A protein surface that mixes charged side chains, hydrophobic groups and exposed loop backbone poses a chemical problem: a binder must cover the greasy parts without stranding polar groups away from water. Here that surface belongs to gamma-glutamylcyclotransferase from Persicirhabdus sediminis, and the binder is an antibody Fv. All structures and outcomes below are computed, and none comes from an assay.

Target: MLMVFVYGSLKRGFENHLPYCRYLQSVSEAAVIGKLYGLSAGYPGLLVPGGFERGVGTADALADVALQQRASAAWLDSDICQGESRGMWNAAFDCGWGEVYGELMAFSNVQESLAGLDDLEAYSVGGPCLYRRVLVPVRVADRYQLAWVYVMDEDTVASFAGEYIESGMWRKTTC

Starting design: VH: EVKLQESGPSLVKPSQTLSLTCSVTGDSVRKHAWSWIRQFPGNRLEYMGFVTAAGITYYNPSLKSRISITRDTSKNQYYLDLNSVTTEDTAVYYCANFTFDYWGQGTTVTVSS VL: DIELTQSPATLSVTPGNSVSISCRASQSLTKYRDEQALFWYQQKSHESPRLLIKYASTLVSGIPSRFSGSGSGTDFTLSINSVETEDLAVYFCQQVKKFPYTFGGGTKLEIK

HC and LC mark the binder's heavy and light chains, each numbered sequentially rather than by an antibody scheme. Every round is compared with the incumbent, the best design so far.

## Round 1

Q: The starting design has no reliable pose, so its contacts are unknown. Do HC Phe100Val in CDR-H3 and LC Val96Lys in CDR-L3 make a better binder?

A: No, a poorer one is predicted. The pose stays uncertain, so contacts cannot explain why.

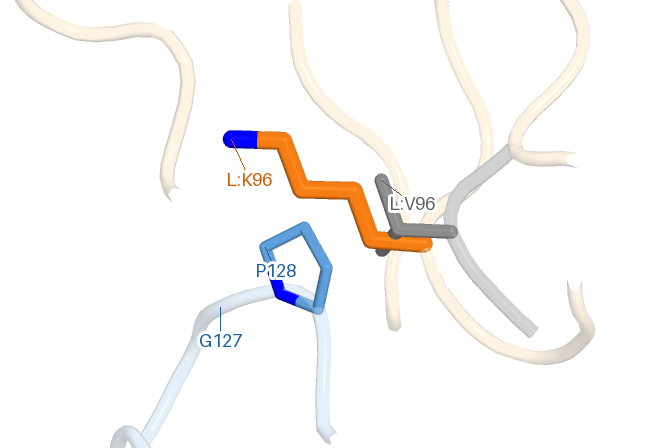
LC Val96Lys near target Gly127 and Pro128, with the old side chain gray, the new one orange and target residues blue. The close-ups each come from a single predicted structure, whose polar contacts are dashed; the discussion ignores those that don't recur across predictions.

## Round 2

Q: HC Arg30Glu reverses a CDR-H1 charge with no known partner. Keep or toss?

A: Toss; predicted binding worsens, with no dependable pose to suggest a reason.

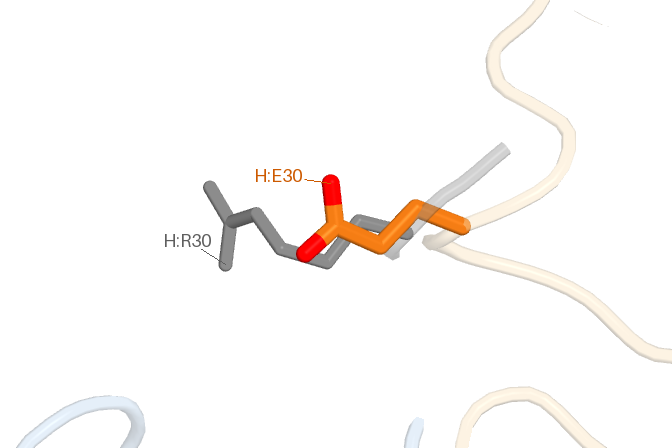
HC Arg30Glu, with no target residue close enough to draw.

## Round 3

Q: With contacts still unknown, in what direction, if any, do HC Lys31Asn in CDR-H1 and LC Arg33Asp in CDR-L1 move binding?

A: Predicted binding stays about level and the pose unresolved. The starting design remains the incumbent.

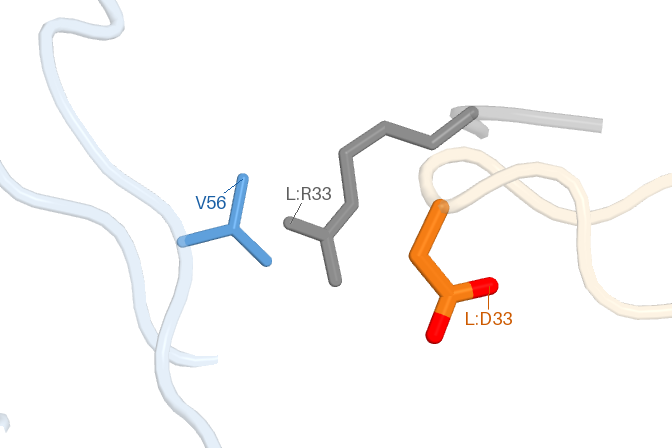
LC Arg33Asp near target Val56.

## Round 4

Q: Imagine changing only LC Tyr101Ala, at a CDR-L3 position whose contacts are unknown. How does affinity compare?

A: Predicted affinity is far higher, and this becomes the incumbent. A credible pose emerges, although the alanine makes no consistent target contact. The bulky tyrosine may have obstructed docking or altered the loop's shape.

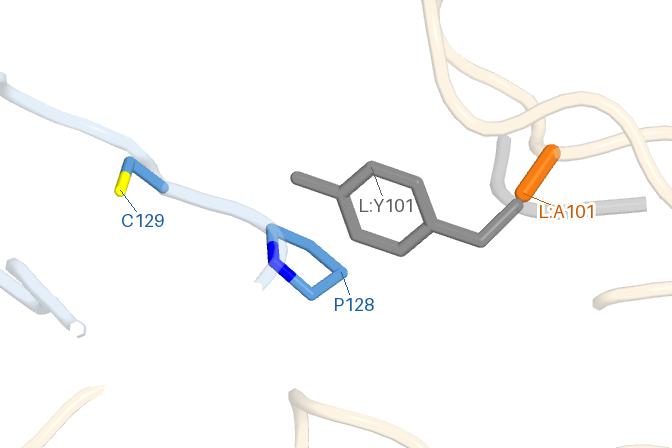
LC Tyr101Ala near target Pro128 and Cys129.

## Round 5

Q: HC Tyr58 in CDR-H2 rests against target Phe160. LC Tyr32 in CDR-L1 hydrogen-bonds to target Glu53 and lies against it and Arg132. How does binding fare with HC Tyr58Lys and LC Tyr32Arg?

A: It is predicted to be far worse, and the pose becomes unreliable. Trading aromatic rings for flexible cations probably costs packing, though neither substitution can be blamed alone.

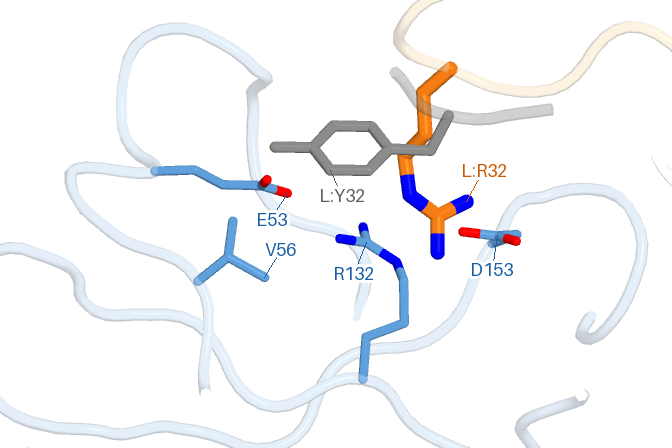
LC Tyr32Arg laid onto the earlier pose, with target Glu53, Val56, Arg132 and Asp153.

## Round 6

Q: LC Tyr55 in CDR-L2 meets target Gly127 and hydrogen-bonds to its backbone. Does LC Tyr55His change the binder's stickiness?

A: Yes, it is modelled as less sticky. Histidine packs and bonds at target Gly126 instead. Some packing appears elsewhere, but HC Phe50 loses target Phe160, HC Thr99 loses target Pro128, and LC Tyr32 loses its bond to target Glu53. The shorter ring may shift the whole fit.

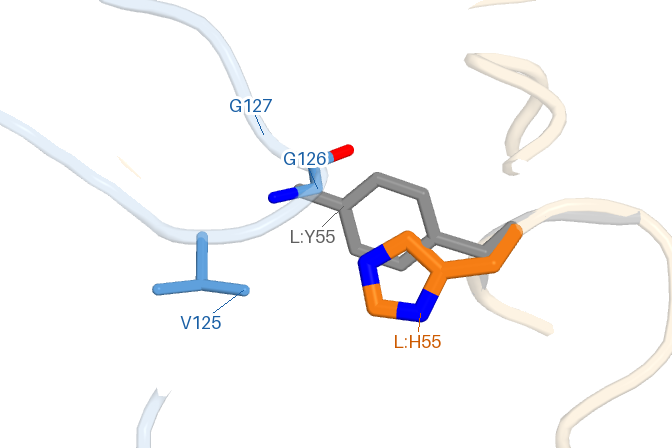
LC Tyr55His, with the old binder laid onto the new pose beside target Val125, Gly126 and Gly127.

## Round 7

Q: HC Tyr58Asn replaces the ring lying against target Phe160. Is this a better binder?

A: No, a far poorer one is predicted, with no trustworthy pose. This lone substitution suggests that the aromatic contact matters and that a small amide cannot replace it.

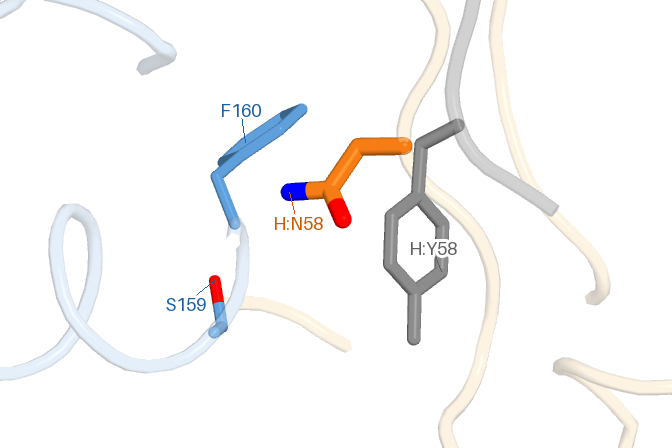
HC Tyr58Asn near target Ser159 and Phe160.

## Round 8

Q: HC Ala53 in CDR-H2 grazes target Tyr20, Asp119 and Leu120, while LC Arg33 brushes target Val56. HC Ala53Trp with LC Arg33Val: keep or toss?

A: Toss; computed binding worsens sharply. Tryptophan only skims target Tyr20, and valine finds no lasting partner. Despite new packing elsewhere, LC Tyr32 loses its bond to target Glu53 and LC Phe99 leaves target Phe160. The indole may be too large, but its effect is not isolated.

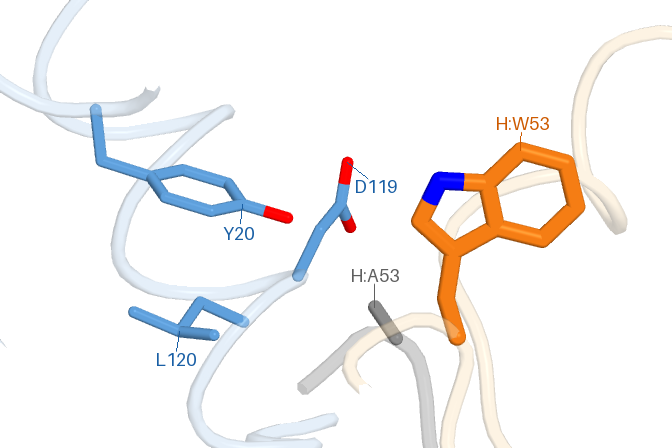
HC Ala53Trp near target Tyr20, Asp119 and Leu120.

## Round 9

Q: HC Thr57 in CDR-H2 lightly contacts target Ala41 and Phe160, and LC Arg33 still brushes target Val56. Which way, if any, do HC Thr57Ile and LC Arg33Tyr move binding?

A: Upward in the prediction, and both join the incumbent. Isoleucine keeps the same faint contacts. Tyrosine settles against target Val56 and takes over the hydrogen bond to target Glu53 from LC Tyr32, while LC Phe99 gains target Leu130. A ring bearing a hydroxyl plausibly suits this mixed patch, though either substitution could contribute.

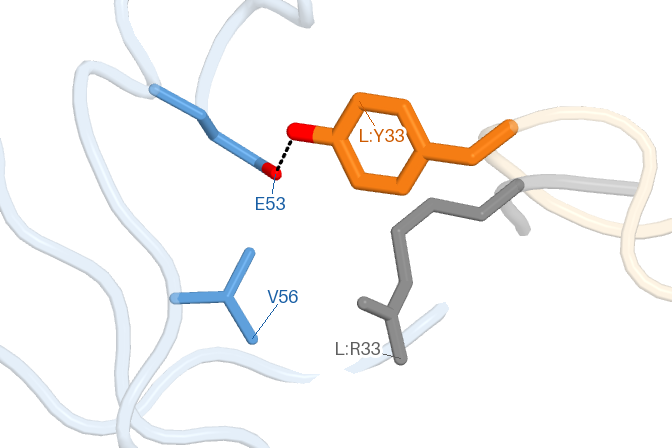
LC Arg33Tyr near target Glu53 and Val56.

## Round 10

Q: HC Ala33 in CDR-H1 just reaches target Ala122. HC Ala54 in CDR-H2 sits against target Leu120, its backbone hydrogen-bonded to target Tyr43. How does affinity compare after HC Ala33Val and HC Ala54Asp?

A: Expected affinity is far lower, and the pose is uncertain. Burying a carboxylate beside leucine may be costly, or valine may crowd its surroundings.

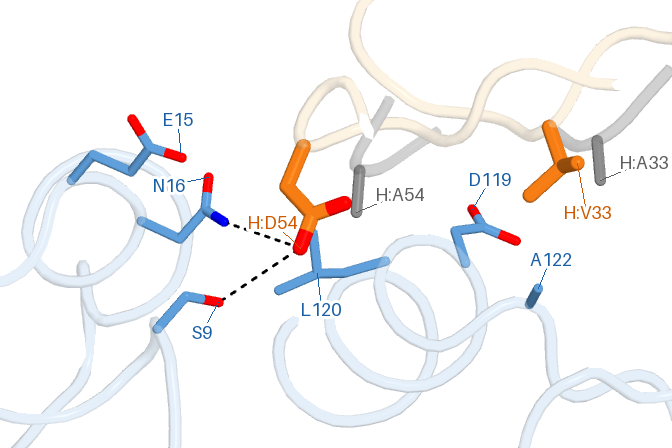
HC Ala54Asp and HC Ala33Val, with target residues including Asp119, Leu120 and Ala122.

## Round 11

Q: HC Thr99 in CDR-H3 nestles against target Gly127 and Pro128. Is HC Thr99Trp worse, better or comparable?

A: Far worse, by prediction. Tryptophan contacts target Ala122, Ser124 and Pro128, bonding to the proline's backbone. However, hydrogen bonds vanish between LC Tyr33 and target Glu53, and between LC Lys54 and the backbone of target Gly126. The added bulk may displace the light chain.

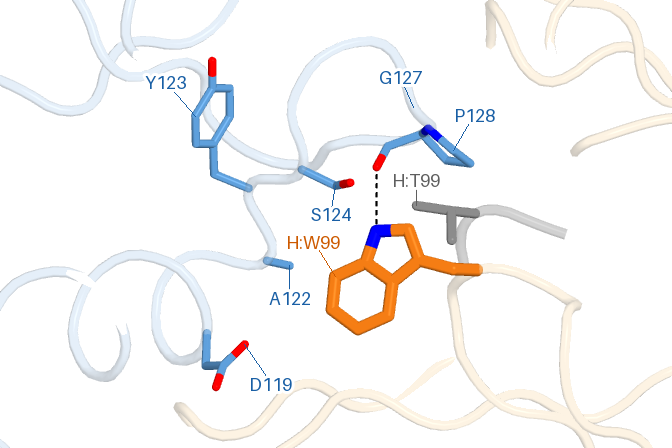
HC Thr99Trp, with target residues including Ala122, Ser124, Gly127 and Pro128.

## Round 12

Q: HC Lys31 makes glancing contact with target Asp119. Does HC Lys31Asn make the binder less sticky?

A: No, it is modelled as about equally sticky, so the incumbent stays. Asparagine's contact is just as faint, suggesting a peripheral position. LC Tyr32 gains a hydrogen bond to target Asp153 without evident benefit.

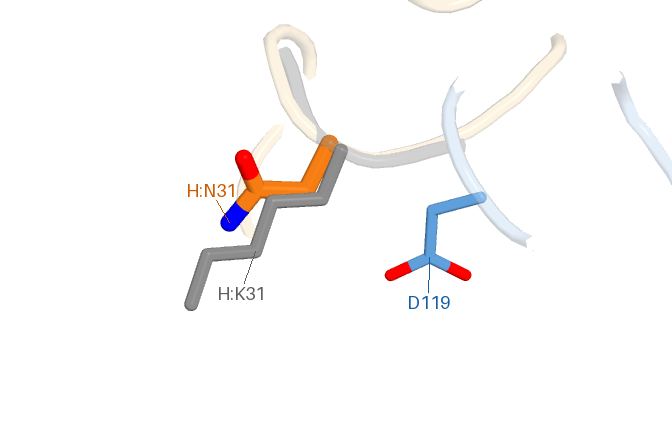
HC Lys31Asn near target Asp119.

## Round 13

Q: LC Tyr33 bonds to target Glu53 and covers target Val56. Does LC Tyr33Asn give a better binder?

A: No, predicted binding is poorer. Asparagine holds neither contact, and LC Lys54 loses its bond to target Gly126. Polarity alone seems insufficient without tyrosine's reach and packing surface.

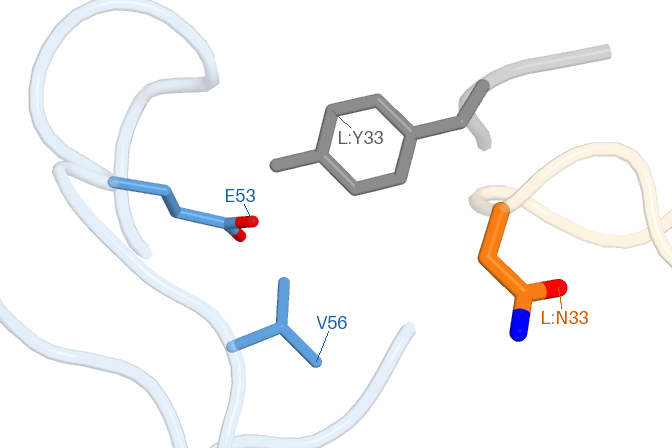
LC Tyr33Asn near target Glu53 and Val56.

## Round 14

Q: HC His32 in CDR-H1 grazes target Asp119, while LC Tyr32 leans on target Arg132 and Asp153. HC His32Lys with LC Tyr32His: keep or toss?

A: Keep both; predicted binding improves. Lysine packs against target Asp119, plausibly helped by their opposite charges. Histidine stays against target Arg132 and hydrogen-bonds to both it and Asp153, perhaps because imidazole can accept and donate at once. The credit cannot be divided between the substitutions.

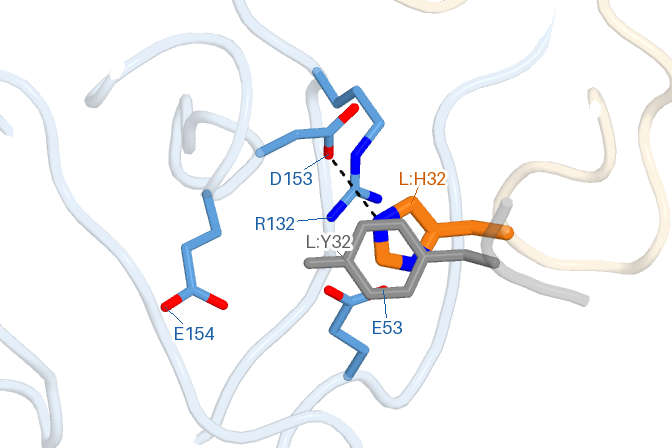
LC Tyr32His near target Glu53, Arg132, Asp153 and Glu154.

## What this target wants

The best design carries LC Tyr101Ala, HC Thr57Ile, LC Arg33Tyr, HC His32Lys and LC Tyr32His. It has a confidently modelled interface and is predicted to bind far better than the start.

Final design: VH: EVKLQESGPSLVKPSQTLSLTCSVTGDSVRKKAWSWIRQFPGNRLEYMGFVTAAGIIYYNPSLKSRISITRDTSKNQYYLDLNSVTTEDTAVYYCANFTFDYWGQGTTVTVSS VL: DIELTQSPATLSVTPGNSVSISCRASQSLTKHYDEQALFWYQQKSHESPRLLIKYASTLVSGIPSRFSGSGSGTDFTLSINSVETEDLAVYFCQQVKKFPATFGGGTKLEIK

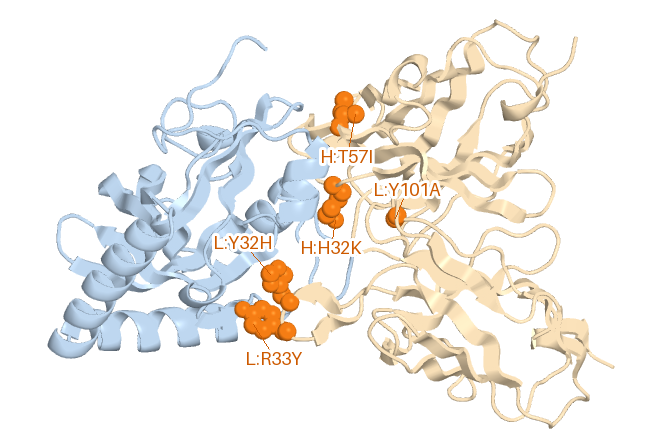
The final complex, with the target pale blue, the binder pale orange and side chains that differ from the start as orange spheres.

The predictions favor a largely aromatic core. HC Phe50, HC Ile56, HC Tyr58 and LC Phe99 gather around target Phe160, and all but the tyrosine also meet target Leu130. Target Pro128 is enclosed by HC Phe98, Thr99 and Phe100 together with LC Phe39 and Val96.

Around that core, they favor polar groups with suitable reach: LC Tyr55 for the backbone of target Gly127, and LC Tyr33 for target Glu53. LC His32 at target Arg132 and Asp153 and HC Lys32 at target Asp119 are supported as a pair.

They also favor a small residue at LC 101, and disfavor tryptophan at HC 99 or shorter polar replacements for the tyrosines at HC 58, LC 33 and LC 55. Paired substitutions suggest, less firmly, avoiding bulk at HC 33 and HC 53 and negative charge at HC 54.